Reshaping a nanobody against a PadR domain

The nanobody covered a helical surface on the N-terminal domain of a PadR transcription regulator. There, a stretch near the start of the target chain lay beside a long helix near its end, presenting a mixture of hydrophobic side chains and glutamates.

Target sequence: MNVQFKKGVLELVVLEEIKKTDQYGYELSQNIGKHLSIADGTLYPMLRRLVKEGVLETYSGKESSGPARKYYKITDSGKIHLEALKVEWRELVSAVERLISEKEG

Starting nanobody: QVQLVESGGGLVQPGGSLRLSCVASGFTFSRHSINWFRQAPGKEREFVAGVLVGGRDTYYADSVKGRFTVSRDDAKNTVYLQMNSLKPEDTGVYYCKRYSTFFAPDLWGQGTQVTVSS

Folding the sequences together gives this model.
Amino acid sequence: MNVQFKKGVLELVVLEEIKKTDQYGYELSQNIGKHLSIADGTLYPMLRRLVKEGVLETYSGKESSGPARKYYKITDSGKIHLEALKVEWRELVSAVERLISEKEG
Amino acid sequence: QVQLVESGGGLVQPGGSLRLSCVASGFTFSRHSINWFRQAPGKEREFVAGVLVGGRDTYYADSVKGRFTVSRDDAKNTVYLQMNSLKPEDTGVYYCKRYSTFFAPDLWGQGTQVTVSS
Repeated sequence: MNVQFKKGVLELVVLEEIKKTDQYGYELSQNIGKHLSIADGTLYPMLRRLVKEGVLETYSGKESSGPARKYYKITDSGKIHLEALKVEWRELVSAVERLISEKEG
Repeated sequence: QVQLVESGGGLVQPGGSLRLSCVASGFTFSRHSINWFRQAPGKEREFVAGVLVGGRDTYYADSVKGRFTVSRDDAKNTVYLQMNSLKPEDTGVYYCKRYSTFFAPDLWGQGTQVTVSS
């Protein structure tokens, strides 16, 4: 498996979910888990790295009950990174689907 | 070799203009989005402007919107940053960055100094 490709796919999925709504780590793991298998040992180091790189930021959120939680929010830099990944993903998928749909001549 | 090289920085008075260039080599430039960042002394790097593949989609930090224009020329493997109405707050080292993609890791240039002062 290509490590760089997997990194890009996971970042796209993580950033897209957070863009839809700010989330804390467990919530994010559950929501992504509905579609893709991602281990906590992969997710949390990625979240830490994305915060360090300025792609994500964090804040403490108050909930109706229970302790304060660390929420992840996408930054302006992160939105640009996400859009670039989505454009590249769509181009890749379109090219592959076009080839798969071609009739043998 | 894979690299990004910035140029066009310098000393300019407030209200002045500069045009930065970022020349790419060693990879298929037209398949990548290129962004500009800057770093003021003692501060973290911050996003300035970005241009997506194809050049149609551009993005700007609020602090530079309306004053800066990013563009790309894929035939020359170059991204430009036109900086107008420069302010002392725009002082810093300007970097271009190719974000990691599905097939390539992050790549930073070495930077070009922009100084805006009287």

All structures and outcomes here were predicted by models, and none was checked by experiment. Residues are numbered sequentially along each chain, without an antibody numbering scheme, and substitutions always refer to the nanobody.

At the outset, the nanobody's CDR3 lay against the target's Gln4, Phe5 and their surroundings. Its framework Phe47 and CDR2 Tyr59 rested on target Ile80, and its CDR1 Arg31 paired with target Glu91. This design was the running best until a candidate improved on it.

The Y59H+P105D mutant was expected to bind the target less avidly than the running best. The nanobody's Tyr59 had packed on target Ile80, while Pro105 in CDR3 only grazed target Gln4. Histidine offers less hydrophobic surface, and aspartate replaces a backbone restraint with a charge. Either might have mattered, but the candidate had no reliable pose in which to check.

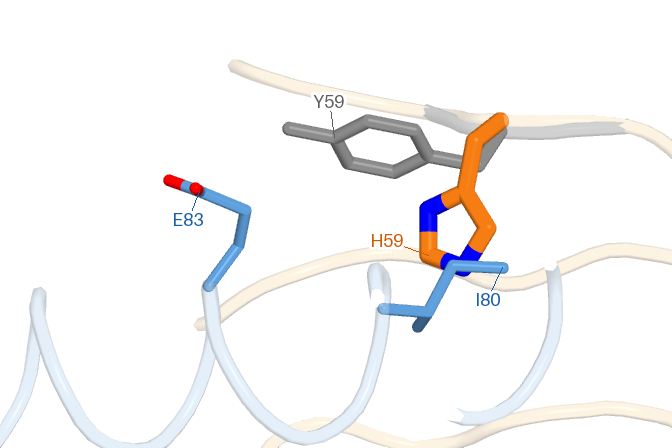
Y59H near target Ile80 and Glu83, laid onto the earlier pose, with the old side chain gray, the new one orange and target residues blue. Each close-up shows one of several predicted models, with close polar atoms joined by dashes; only those that persist from model to model count as bonds in the text.

With S33D+F102H in the sequence, predicted affinity was lower. Ser33 in CDR1 had just brushed target Ala84. Phe102 in CDR3 had filled a largely hydrophobic pocket formed by the target's Phe5, Gly8, Val9, Leu85, Glu88 and Trp89, and made a backbone-to-backbone hydrogen bond with Phe5. The new pose was uncertain, but a polar imidazole seemed a poor match for that lining.

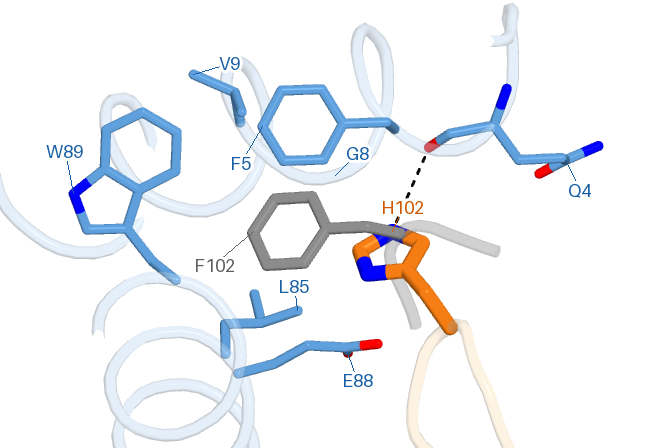
F102H among target Phe5, Val9, Leu85 and Trp89.

For the F103W+P105T variant, the modelled interface bound worse. Phe103 in CDR3 had lain against the target's Phe5 and Leu92. The larger indole may have fitted badly, or losing the proline may have loosened the loop; without a dependable pose, both remained guesses.

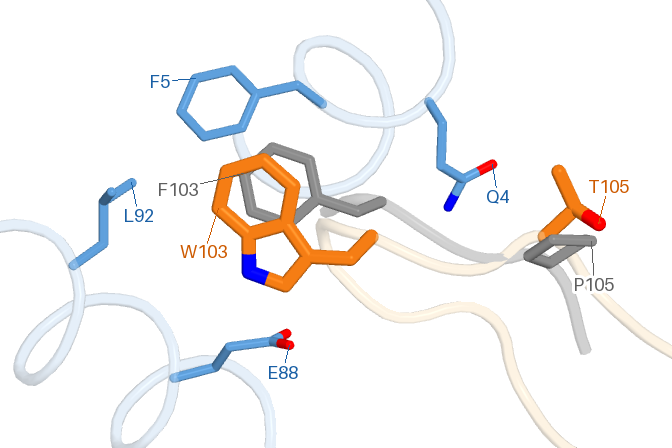
F103W+P105T beside target Gln4, Phe5, Glu88 and Leu92.

The predicted interaction between the target and the F102S+F103Q variant suffered. Both nanobody rings that had met target Phe5 became polar side chains, and no convincing pose emerged. Lost hydrophobic burial was the natural inference.

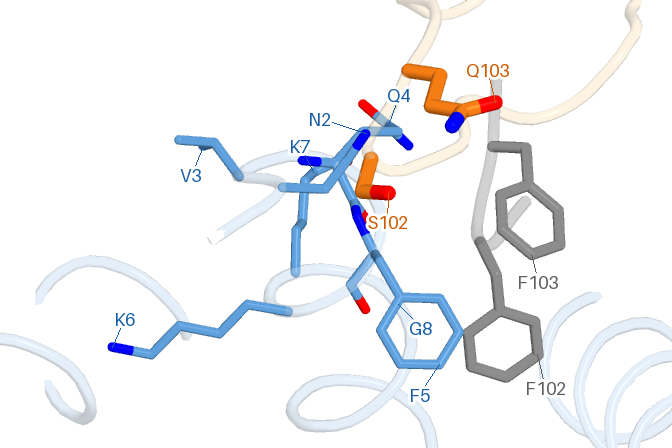
F102S+F103Q laid onto the earlier pose, beside target residues Asn2 through Gly8.

The S33V+N35M mutant was expected to bind about as well as the running best. Both CDR1 positions had scarcely reached the target. Now Val33 packed on the target's Ile80 and Ala84, and Met35 on its Ser77 and Ile80, but the nanobody's Tyr99 lost a hydrogen bond to Ser77. Gain and loss may have cancelled, and the starting design stayed in place.

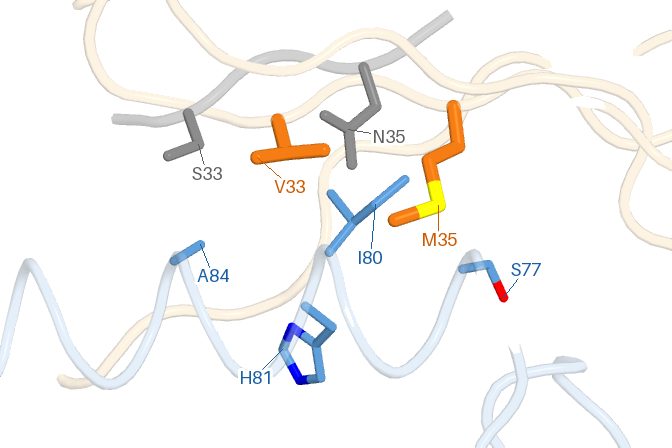
S33V+N35M near target Ser77, Ile80, His81 and Ala84.

Once Y59R+Y99H was introduced, computed affinity was essentially unchanged. Arg59 kept the tyrosine's contact with target Ile80, added packing on Asp76 and Lys79, and formed a salt bridge with Asp76. The positive charge of Lys79 may have offset that attraction. In CDR3, His99 reproduced the tyrosine's hydrogen bond to target Ser77 and packing on His81. Neither substitution was kept.

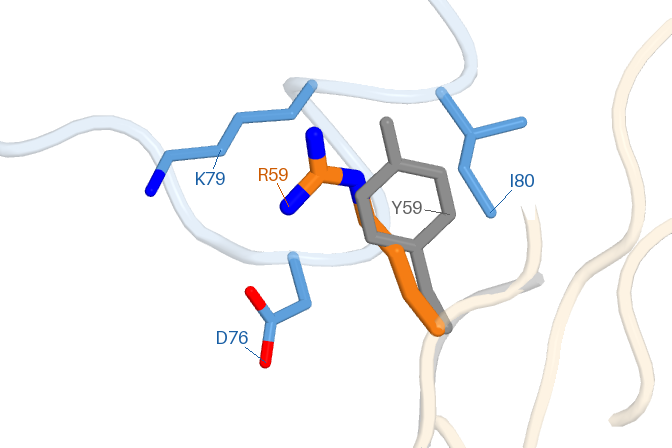
Y59R beside target Asp76, Lys79 and Ile80, with the old nanobody laid onto the new pose.

For the R31K+P105Y variant, the interface was predicted to bind worse. Lysine retained the charge with which Arg31 had engaged target Glu91, though with less reach and fewer hydrogen-bond donors. The pose was too uncertain to show whether the bridge survived. Pro105 had again been replaced in a losing candidate, suggesting a role in loop shape despite its slight contact.

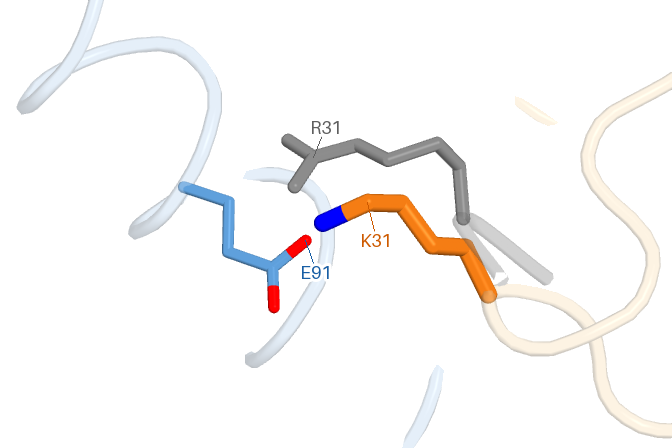
R31K near target Glu91.

The modelled interaction with the F102N+F103L variant was weakened. Leucine kept nanobody position 103 hydrophobic, but asparagine offered a small amide to the pocket beside target Val9, Leu85 and Trp89. Burying an unpartnered amide is costly, which could explain the result, although the candidate could not be placed reliably.

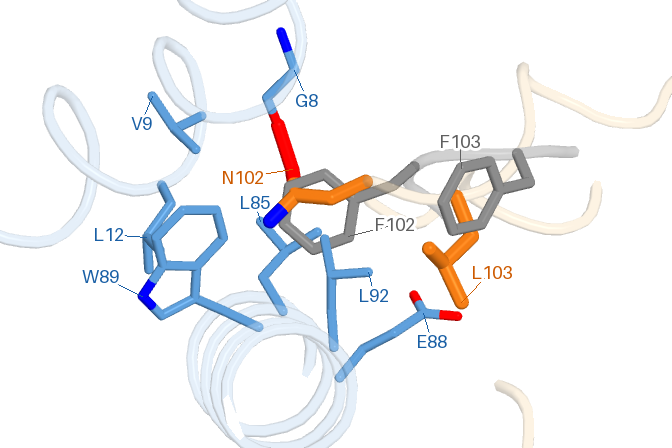
F102N+F103L near target Val9, Leu12, Leu85, Trp89 and Leu92.

The Y99F+S100R mutant was expected to bind more avidly than the running best. Ser100 in CDR3 had only skimmed the target, whereas Arg100 formed salt bridges with its Glu11 and Glu53, despite lying close to its Arg49. Phe99 gave up the hydrogen bond to target Ser77 and packed on Val55, Ser77 and His81. A long cation spanning the glutamates seemed the likelier source of the gain, though the substitutions were not separated. Both were carried forward in the new running best.

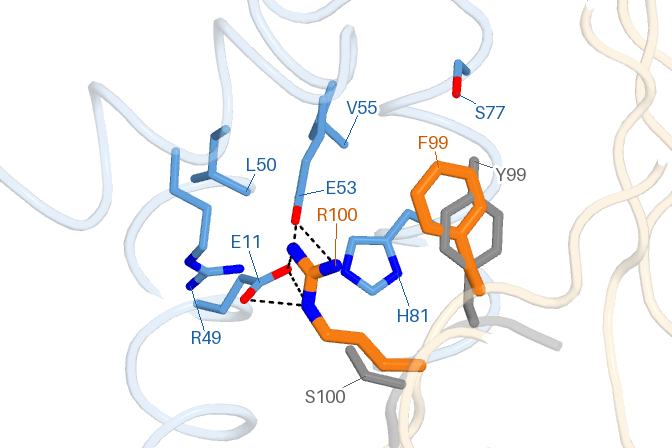
Y99F+S100R among target Glu11, Arg49, Glu53, Val55, Ser77 and His81.

With S33G+V53I added, predicted affinity stayed about the same. Gly33 lost the serine's faint touch on target Ala84 and still grazed Ile80. In CDR2, Val53 had lacked a steady contact, while the longer Ile53 reached target Val87. That extra packing brought no net benefit in this pairing, and the candidate was set aside.

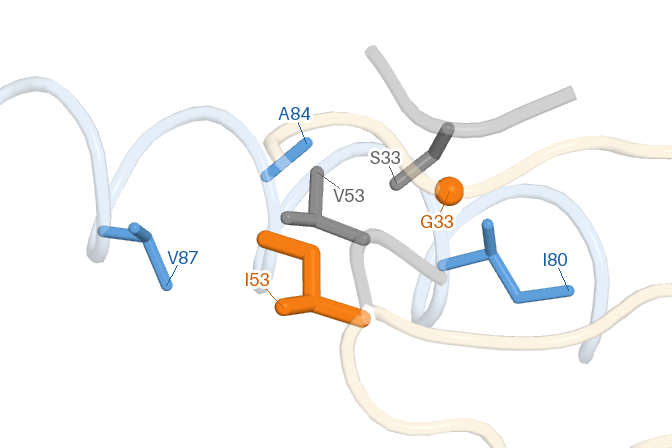
S33G+V53I near target Ile80, Ala84 and Val87.

For the R100T+T101V variant, the computed interface bound far worse. Threonine could supply neither the charge nor the reach of Arg100 toward the target's Glu11 and Glu53. Thr101 in CDR3 had made a backbone hydrogen bond to target Gln4 and packed on Glu88; valine kept its shape but removed the hydroxyl. No trustworthy pose remained, and losing the salt bridges was a plausible cause.

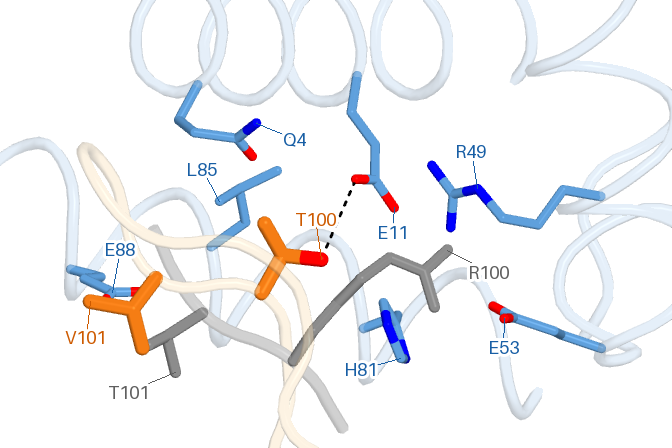
R100T+T101V near target Gln4, Glu11, Glu53 and Glu88.

The interaction with the F102W+F103W variant was predicted to suffer. In the running best, Phe102 also reached target Leu12 and made a backbone hydrogen bond to Glu88, while Phe103 lay on the target's Phe5 and Glu88. Tryptophans preserved aromatic character yet gave no settled pose, suggesting that at least one site had little room to spare.

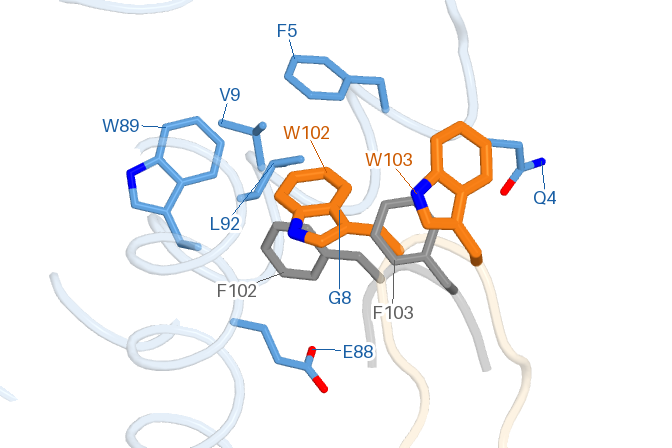
F102W+F103W beside target Phe5, Val9, Trp89 and Leu92.

The R100E+F102N mutant was expected to bind far less avidly than the running best. It put a negative charge where the arginine had bridged the target's Glu11 and Glu53, and a polar amide where the ring had filled the pocket. Repulsion and lost burial probably combined, though the model could not place the nanobody with confidence.

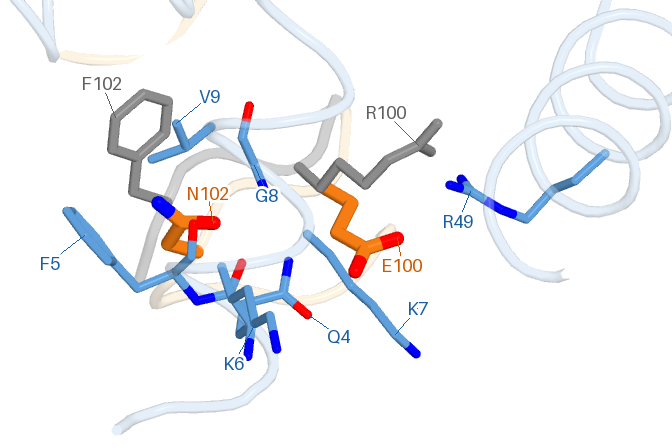
R100E+F102N laid onto the earlier pose, with target Gln4 through Val9 and Arg49.

Once R100Y+F102Y was in the sequence, predicted affinity was much lower. Tyr100 had no charge to offer the target's glutamates, and Tyr102 added a hydroxyl to a ring that had sat among hydrophobic residues. The pose was unreliable, and with the arginine gone the hydroxyl could not be judged separately.

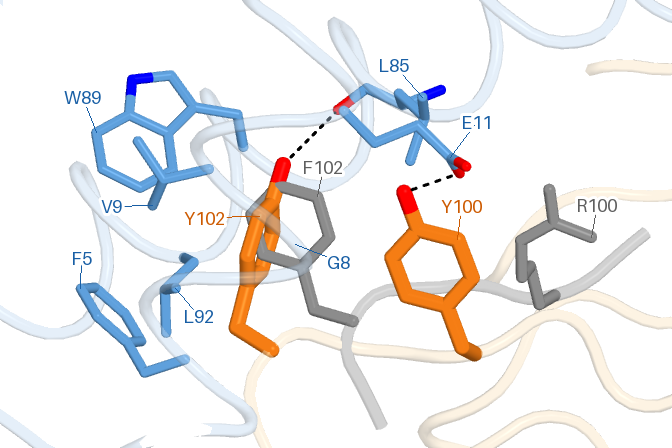
R100Y+F102Y near target Phe5, Glu11, Leu85 and Trp89.

For the Y59F+F99I variant, the modelled interface bound about the same. Tyr59 had by now been touching the target's Asp76, Lys79 and Ile80, of which Phe59 retained only Ile80. Ile99 kept target His81 but lost Val55 and Ser77, and Leu52 in CDR2 shifted from target Ile80 and Glu83 to Ala84. The relinquished contacts apparently counted for little, and the running best was retained.

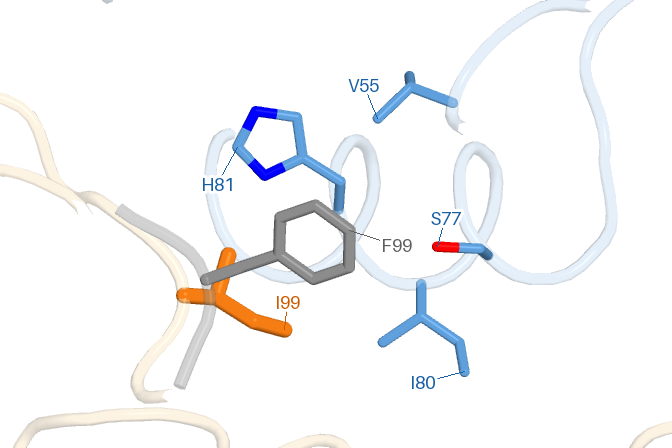
F99I near target Val55, Ser77, Ile80 and His81.

The predicted interaction with the F29L+F99L variant benefited. Position 29 in CDR1 made no steady target contact with either side chain. Leu99 exchanged the ring's contacts with target Val55, Ser77 and His81 for packing on Ile80. Elsewhere, the nanobody's Leu52 gained target Ala84 and its Asn35 lost Ile80. These contacts did not readily explain the improvement, and subtle reseating of the loops was only a possibility. This candidate became the running best.

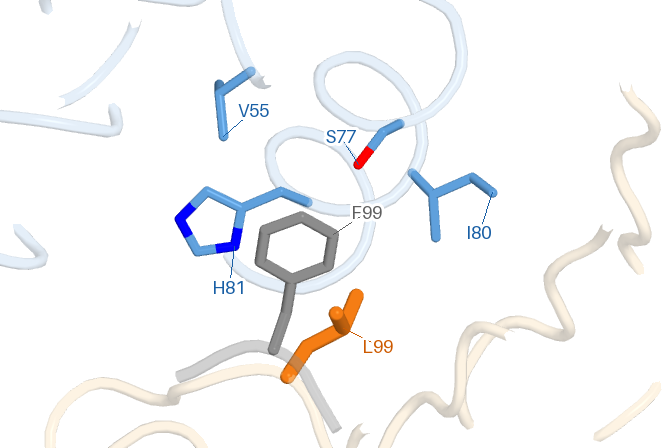
F99L near target Val55, Ser77, Ile80 and His81.

The G50T+F102V mutant was expected to bind much less avidly than the running best. Gly50 in CDR2 had barely met target Ile80, so threonine might have crowded that spot. Valine, although hydrophobic, was probably too short to fill the pocket vacated by Phe102. No credible pose was available to distinguish these explanations.

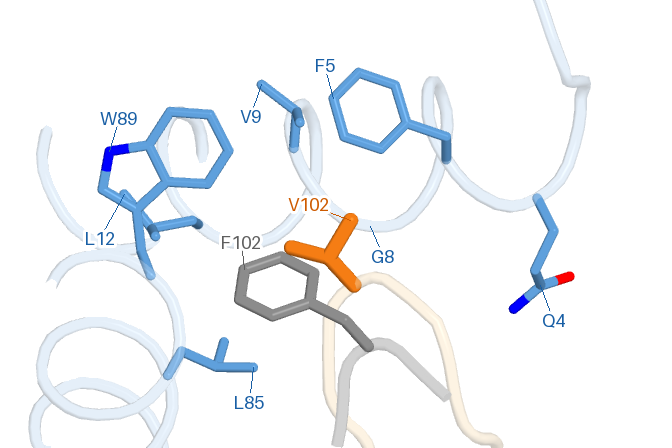
F102V among target Phe5, Val9, Leu12, Leu85 and Trp89.

With V53I+T101G in the sequence, predicted affinity was far higher. The nanobody's Val53 already touched target Val87 in this background, and Ile53 extended the packing to Glu88. Gly101 lost the threonine's contact with Glu88 but kept the backbone hydrogen bond to target Gln4. The nanobody's Phe103 regained target Leu92, while its Phe47 lost Ser77. Glycine may have let CDR3 settle more comfortably. V53I had brought no gain alongside S33G, but that was in another background, so the credit remained with the pair, and both were kept.

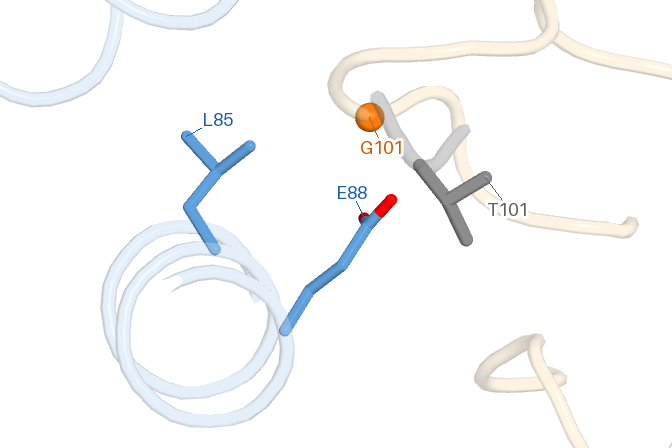
T101G beside target Leu85 and Glu88.

That candidate was the best overall, carrying F29L+V53I+F99L+S100R+T101G. It was predicted to bind far better than the starting nanobody, although confidence in its modelled interface was only moderate.

Final nanobody: QVQLVESGGGLVQPGGSLRLSCVASGFTLSRHSINWFRQAPGKEREFVAGVLIGGRDTYYADSVKGRFTVSRDDAKNTVYLQMNSLKPEDTGVYYCKRLRGFFAPDLWGQGTQVTVSS

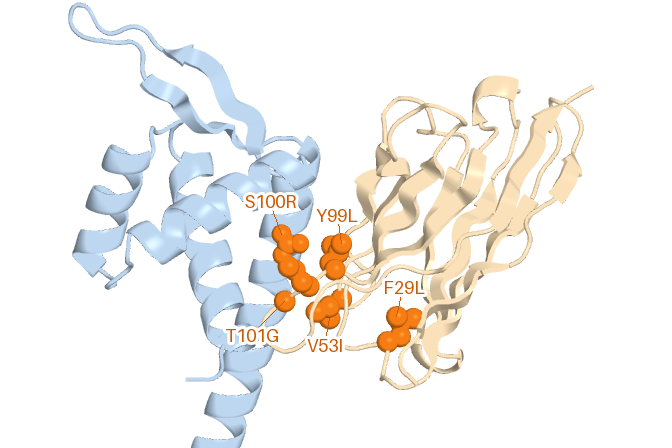
The final complex, with the target pale blue, the nanobody pale orange and side chains that differ from the start as orange spheres.

The predictions favored a binder anchored through CDR3. They favored phenylalanine at position 102, filling the pocket lined by target Phe5, Val9, Leu85 and Trp89, and another at 103 against Phe5 and Leu92. They also favored arginine at 100, spanning target Glu11 and Glu53, and glycine at 101, whose backbone sufficed to engage Gln4, together with isoleucine at 53 against Val87 and Glu88. Hydrophobic side chains at nanobody positions 47, 52 and 59 covered the target from Ile80 to Ala84. Positions 59 and 99 tolerated varied chemistry, with leucine at 99 preferred in combination with leucine at 29.

The changes to avoid were smaller, larger or more polar replacements for the paired phenylalanines, loss of the positive charge at 100, and replacement of Pro105. Every candidate carrying such a change had weaker predicted binding, though each also carried a second substitution, so these preferences remained inferences from recurring patterns.